Redesigning a minibinder against Marinovum glutaredoxin

The target was glutaredoxin from Marinovum: MSAPRPPMLIYSRSCRPCLRLARLARALSLGQLELRAAEDLPELPAEWRGQPVLCLPDGRSRIGAEAVIRALPGAVCGALVTRSRGKARHPQT

The starting binder was: MEEKEEEKEKKLIKMFAVVVFEELLERGNKEGARLVARIFKEEFDDEEIKELVKKFLKKIEKR

This is the structural model for those sequences.
């Protein structure tokens, strides 16, 4: 049984706004989102070049700025969205 | 000067904020929305972003 893979966001260093967005997305994931610069990846698929890419834990990829932005909240906000935690629980002294 | 880079950054951040908060609104996650709003305020000192975050928080809290 393999551990779940963290989501990974591939961004370009030459895109300053993309870097700011990537750092924000990692912060929203509470550190779970892995960030990789495309310039650091030796074997990047040609279809991914020039575009941000989000690699999801289930192995799917979202390619392109709009697709990534639409997929990021579900992929990284999962840690923030707790459906099975009690809503009215108070910590006991 | 390269003021357009700052405009591109702000536009991307606002688009991301809209998508994040719409996802939280769809899920009805008030606790997640509050945490996300704090993160946006900490990461950005921009009045437009702060107002956008405030508007979404009001929408989520009313649900």
């Amino acid at each position: 049984m393999s551990a779940p893979r963290p989501p990974m966001l591939i961004y370009s260093r030459s895109c300053r706004p993309c870097l700011r967005l990537a750092r924000l997305a990692r912060a929203l994931s509470l550190g779970q989102l892995e960030l990789r610069a495309a310039e650091d990846l030796p074997e990047l698929p040609a279809e991914w070049r020039g575009q941000p890419v989000l690699c999801l834990p289930d192995g799917r990829s979202r390619i392109g700025a709009e697709a990534v932005i639409r997929a990021l909240p579900g992929a990284v906000c999962g840690a923030l969205v707790t459906r099975s935690r009690g809503k009215a629980r108070h910590p006991q002294t | 000067m390269e003021e357009k880079e700052e405009e591109k950054e702000k536009k991307l951040i606002k688009m991301f904020a809209v998508v994040v908060f719409e996802e939280l609104l769809e899920r009805g996650n008030k606790e997640g929305a509050r945490l996300v709003a704090r993160i946006f305020k900490e990461e950005f000192d921009d009045e437009e972003i702060k107002e956008l975050v405030k508007k979404f928080l009001k929408k989520i809290e009313k649900r």

All structures and binding effects described here were inferred by computation rather than observed.

1. The first candidate carried K8M+F16L. In the binder's first helix, Lys8 grazed target Pro17, while Phe16 lay against target Leu21, Leu24, Ala25, Leu28, Leu72 and Pro73. The pair made for a better predicted binder and became the current lead. Met8 packed against target Pro17, and Leu16 kept the target leucines while trading Ala25 and Pro73 for Ile69. Binder Leu12, Ile13 and Met15 gained contacts, although Val20 lost one. The smaller leucine may have let the helix settle differently, but neither substitution was tested alone.

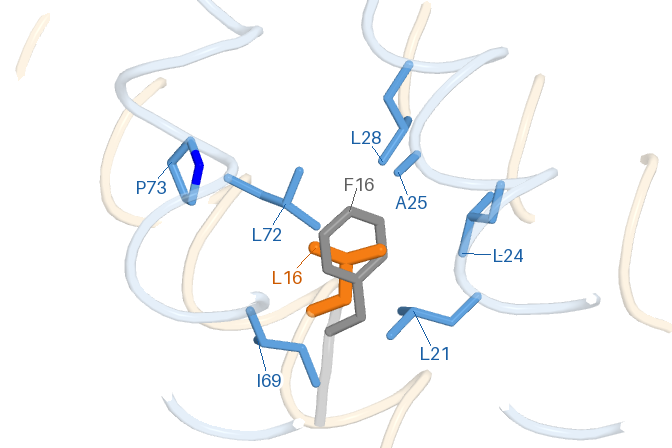
F16L is shown among target residues including Leu21, Leu24, Leu28 and Ile69, with the old side chain gray, the new one orange and the target's residues blue. Dashes in these pictures mark polar contacts in a single prediction; a bond that most other predictions lack is treated as absent in the text.

2. L12D+M15I changed two first-helix residues that both touched target Ile69, with Leu12 also meeting target Ala65 and Met15 meeting target Glu66. With these substitutions, engagement was expected to be severely impaired, and the lead stood. No reliable bound arrangement emerged, so new contacts could not be read. Burying a charged aspartate against a nonpolar surface was a plausible cause.

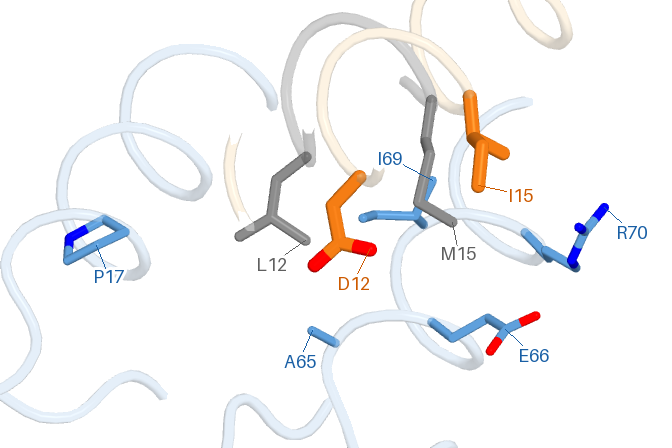
L12D+M15I is shown near target Ala65, Glu66 and Ile69.

3. E5W replaced a first-helix glutamate that rested on target Pro17. It seemed to leave predicted affinity lower and was dropped. Trp5 reached target Cys15 as well as Pro17, but binder Ile13 lost target Leu24. The bulky ring may have gained peripheral contact at the expense of more central packing.

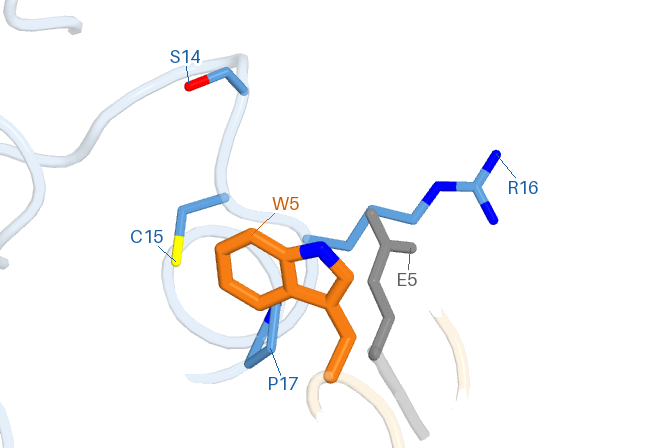
E5W is shown beside target Cys15, Arg16 and Pro17.

4. E23S+E43N altered first-helix Glu23, which touched target Pro73 and Cys77, and second-helix Glu43, which touched target Leu24 and made a backbone hydrogen bond to target Arg20. The modelled result was an essentially unchanged binder, so the lead stayed. Ser23 only brushed its former partners, while Asn43 kept the hydrogen bond without the packing. Neither glutamate side chain appeared essential in this setting.

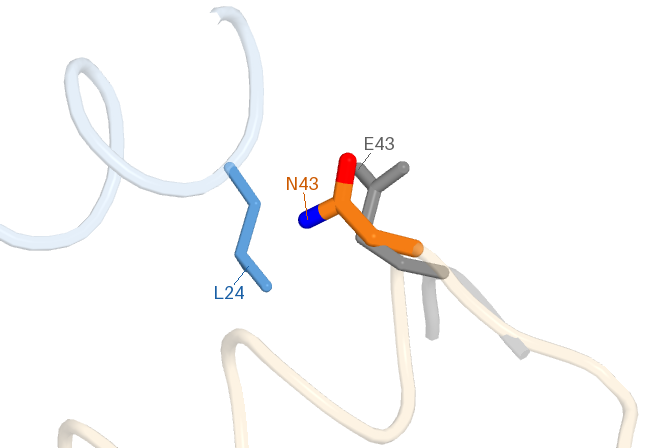
E43N is shown next to target Leu24.

5. E5M+E31N replaced Glu5, against target Pro17, and second-helix Glu31, which skimmed target Ser84. Engagement was predicted to suffer, and neither substitution was kept. Met5 only grazed target Arg20, and Asn31 had no stable partner. Binder Val20 gained target Cys77, but binder Met8, Leu16 and Glu43 lost interactions with target Pro17, Leu21 and Arg20, respectively, suggesting an unfavorable shift in seating.

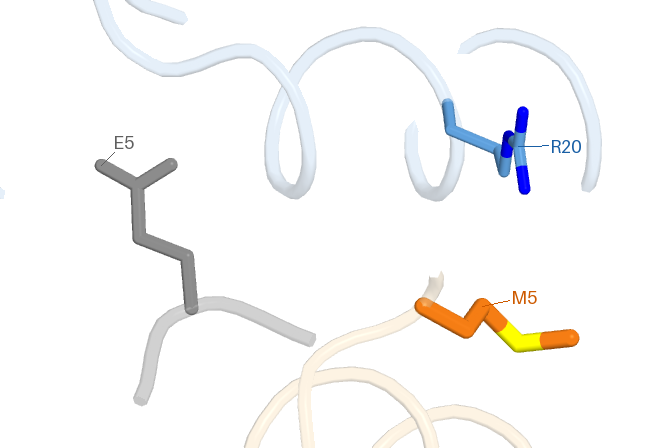
E5M is shown near target Arg20, with the old binder laid onto the new pose.

6. F44V shortened a binder loop residue, just past the second helix, that leaned on target Arg20 and Leu24. Computed affinity came out higher, and this candidate became the current lead. Val44 retained only target Leu24. Contacts alone did not explain the gain, though the ring may have crowded this edge of the site.

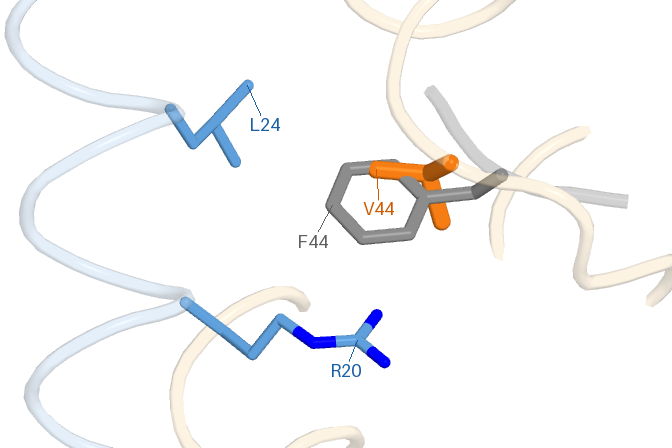
F44V is shown with target Arg20 and Leu24.

7. K4G+N29L changed first-helix Lys4, which had no lasting target contact, and loop residue Asn29, which brushed target Leu80. The pair made for about the same predicted binding and was not adopted. Leu29 settled against target Cys77, while Gly4 made no stable contact. Glycine's tendency to destabilize helices might have offset the added packing.

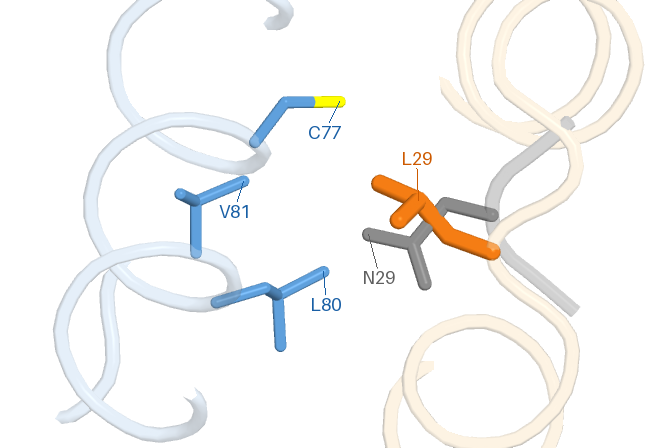
N29L is shown near target Cys77, Leu80 and Val81.

8. E2S+E51A removed glutamates near the binder's amino terminus and in its third helix, neither in steady contact with the target. Engagement was predicted to be enhanced, and both substitutions entered the current lead. Ser2 and Ala51 also stayed off the interface, so contacts offered no explanation. Reduced negative charge or alanine's preference for helices may have contributed.

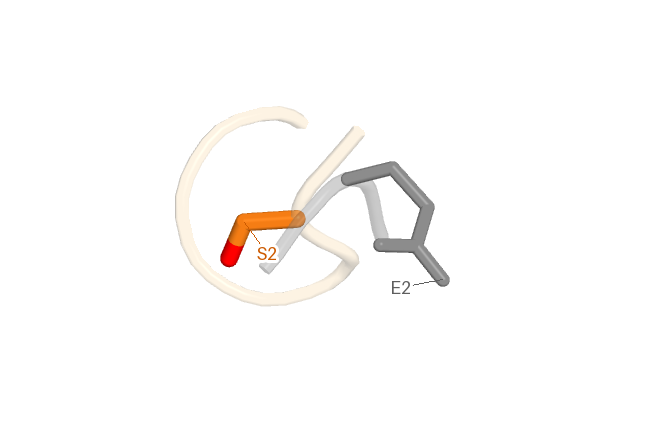
E2S is shown with no target residue close enough to draw.

9. E22D+N29L changed first-helix Glu22, which lacked a stable target partner, and Asn29, which now skimmed target Val81. The pair appeared to raise modelled affinity and was carried forward. Asp22 stayed clear of the target, while Leu29 packed against target Cys77 and Val81. Binder Val20 and Leu35 gained target Pro73 and Arg83, respectively, and binder Leu12 lost target Ala65. Leucine plausibly suited this nonpolar patch, but after its neutral showing alongside K4G it could not take sole credit.

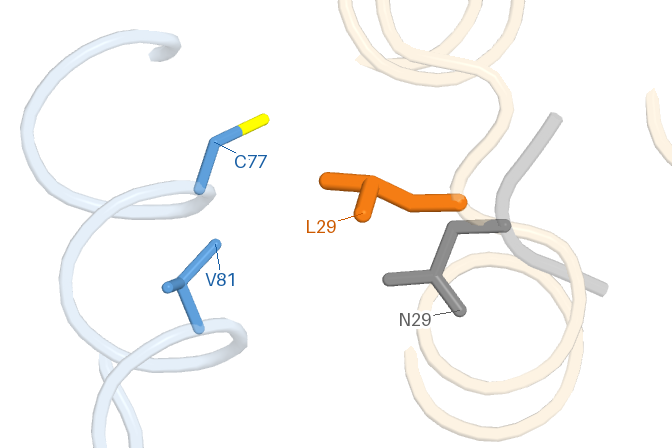
N29L is shown with target Cys77 and Val81.

10. E23K+E43V replaced Glu23, against target Pro73 and Cys77, and Glu43, now against target Leu24 and Ala27. This made for a worse predicted binder, and the lead held. Lys23 kept the same partners, but Val43 lost target Ala27, and binder Leu24 and Arg27 both left target Cys77. Either the shorter valine or repulsion between binder Lys23 and Arg27 could have loosened the fit.

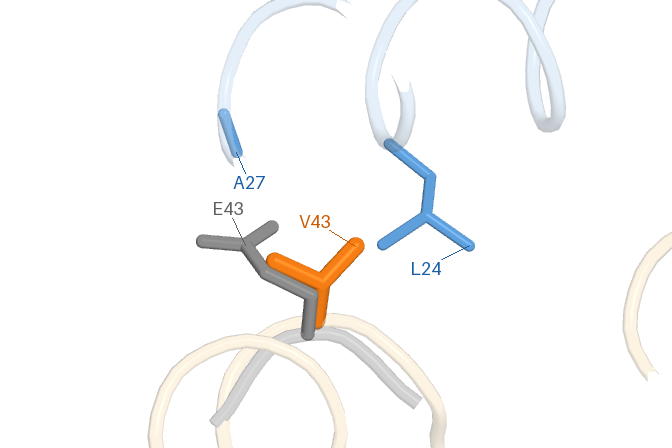
E43V is shown beside target Leu24 and Ala27.

11. L16I+L29M changed Leu16, nestled among target Leu21, Leu24, Leu28, Ile69 and Leu72, and Leu29, on target Cys77 and Val81. Engagement was expected to be roughly preserved, and the lead was retained. Ile16 kept only target Ile69 and Leu72, while Met29 met target Cys77 and Leu80. Some other packing disappeared, but binder Ile13 gained target Leu21 and binder Val20 gained target Val76, perhaps compensating.

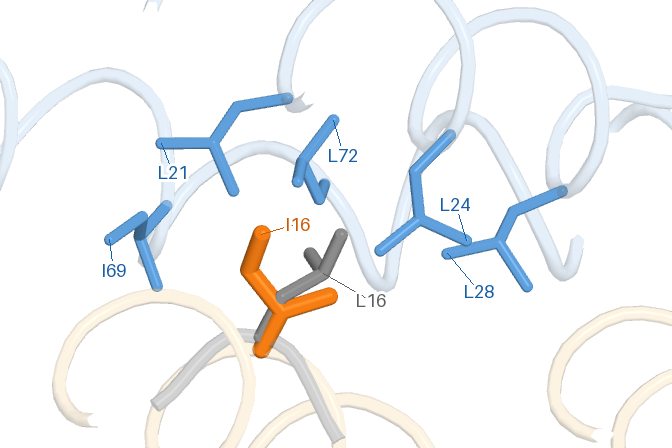
L16I is shown among target Leu21, Leu24, Leu28, Ile69 and Leu72.

12. K14M+G32E altered first-helix Lys14, which had no steady target partner, and second-helix Gly32, which grazed target Leu80. Predicted affinity ended up lower, so the pair was discarded. Met14 stayed off the interface, while Glu32 lay against target Leu80 and hydrogen-bonded to target Ser84. These additions did not explain the decline, although stripping water from a carboxylate can cost more than a hydrogen bond repays.

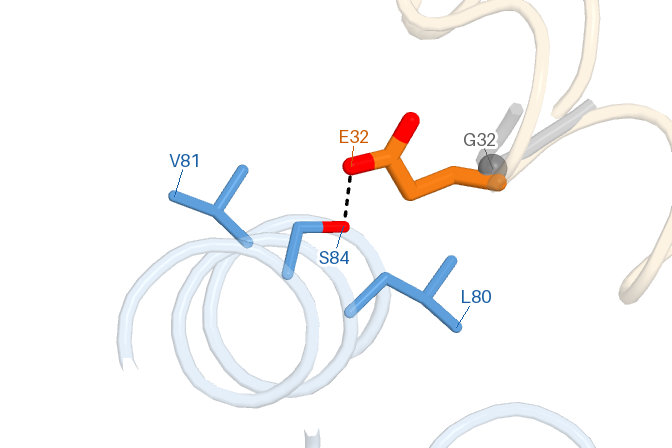
G32E is shown near target Leu80, Val81 and Ser84.

13. M1P+E43N changed the binder's first residue, which made no lasting target contact, and Glu43, on target Leu24 and Ala27. The computed result was a worse binder, which was set aside. Pro1 found no partner, and Asn43 merely brushed target Leu24. Since E43N had been tolerated in candidate 4, its shorter reach may have mattered more once binder Phe44 had become valine, though M1P could also have contributed.

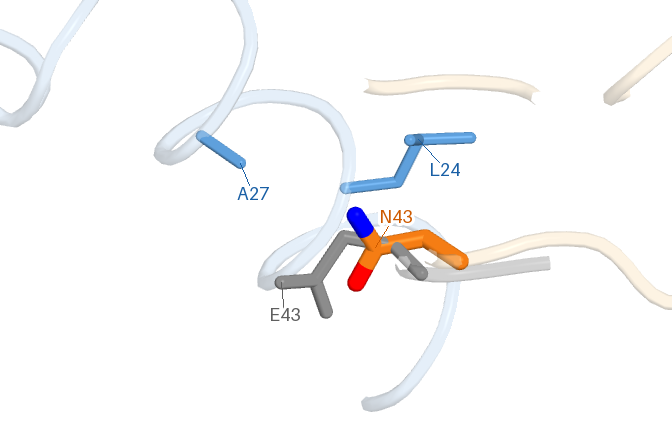
E43N is shown with target Leu24 and Ala27.

14. I39N+V44I replaced second-helix Ile39, against target Ala27 and Leu28, and Val44, against target Leu24. Engagement was predicted to be greatly impaired, and the lead remained. Asn39 touched target Ala27 and hydrogen-bonded to its backbone but lost target Leu28, while Ile44 only skimmed target Arg20. Binder Val20 and Glu43 also lost packing. The polar bond probably could not replace the nonpolar cover over the target's leucines.

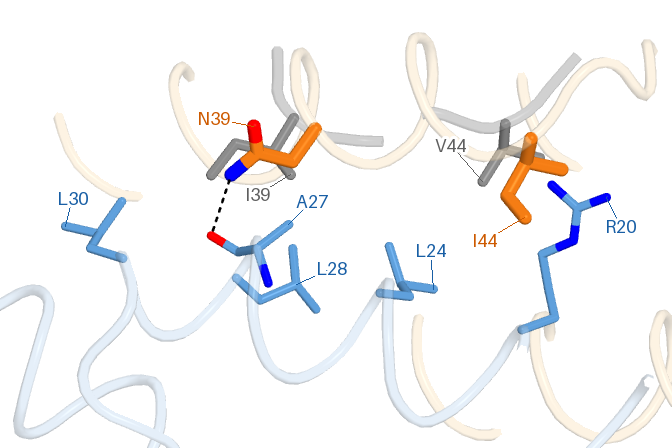
I39N+V44I is shown near target Arg20, Leu24, Ala27 and Leu28.

15. E9I+L29Y changed first-helix Glu9, which touched target Pro17 and formed a salt bridge with target Arg20, and Leu29, on target Cys77 and Val81. The pair left modelled affinity far lower and was rejected. Ile9 met target Pro17 and Leu21, Tyr29 kept only target Val81, and binder Met8 and Leu16 lost some packing. Losing the salt bridge was a likely cause, though the bulky tyrosine may have shared the blame.

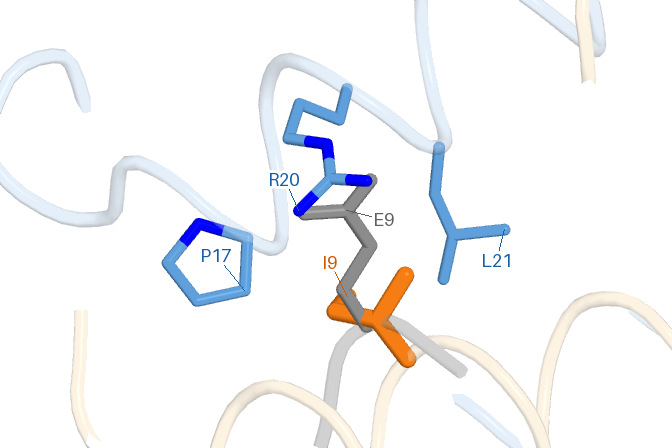
E9I is shown with target Pro17, Arg20 and Leu21.

16. E9Q+L35W replaced Glu9, the partner of target Pro17 and Arg20, and second-helix Leu35, which rested on target Leu30 and Arg83. This made for a far worse predicted binder, and the lead was kept. The complex could not be placed reliably. Glutamine cannot form a salt bridge, and tryptophan may have been too large, but their effects could not be separated.

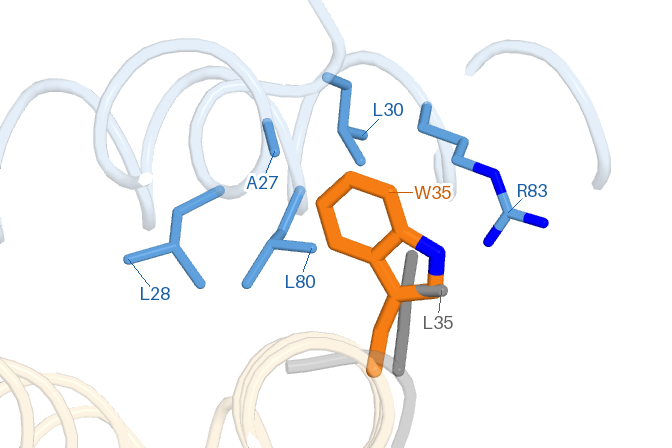
L35W is shown near target Leu30, Leu80 and Arg83, with the variant laid onto the earlier design's pose.

The best design overall was candidate 9, which carried E2S+K8M+F16L+E22D+N29L+F44V+E51A. It had a confidently modelled interface and was predicted to be a far better binder than the starting design.

Its sequence was: MSEKEEEMEKKLIKMLAVVVFDELLERGLKEGARLVARIFKEEVDDEEIKALVKKFLKKIEKR

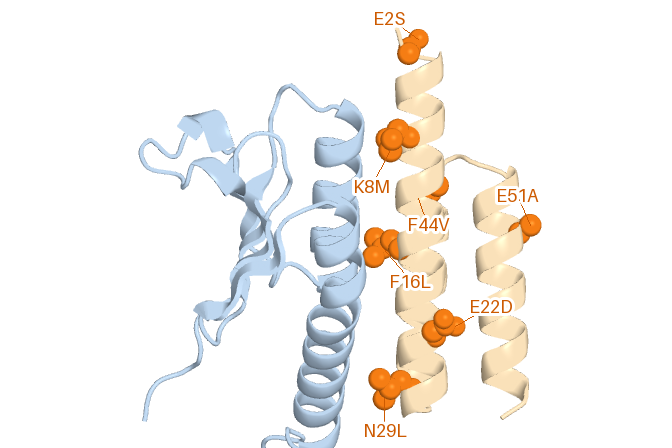
The final complex is shown with the target pale blue, the binder pale orange and side chains that differ from the start as orange spheres.

The predictions favored a binder that covered the target's nonpolar surface mainly with medium-sized hydrophobic side chains. Binder Leu12, Ile13, Met15, Leu16, Val19 and Val20 covered the region around target Leu21, Leu24, Ile69 and Pro73. Binder Val36, Ile39, Phe40 and Val44 covered target Leu24, Ala27 and Leu28, with valine preferred to phenylalanine at position 44. At the edges, the favored design placed Met8 on target Pro17 and Leu29 on target Cys77 and Val81, paired Glu9 with target Arg20, and kept glutamates at binder positions 5 and 43.

The predictions disfavored charged or polar residues at binder positions 12 and 39, loss of the negative charge at 9, glutamate at 32, and large aromatic rings at 5, 29 and 35. Most of these warnings came from paired substitutions, so each remained tentative on its own.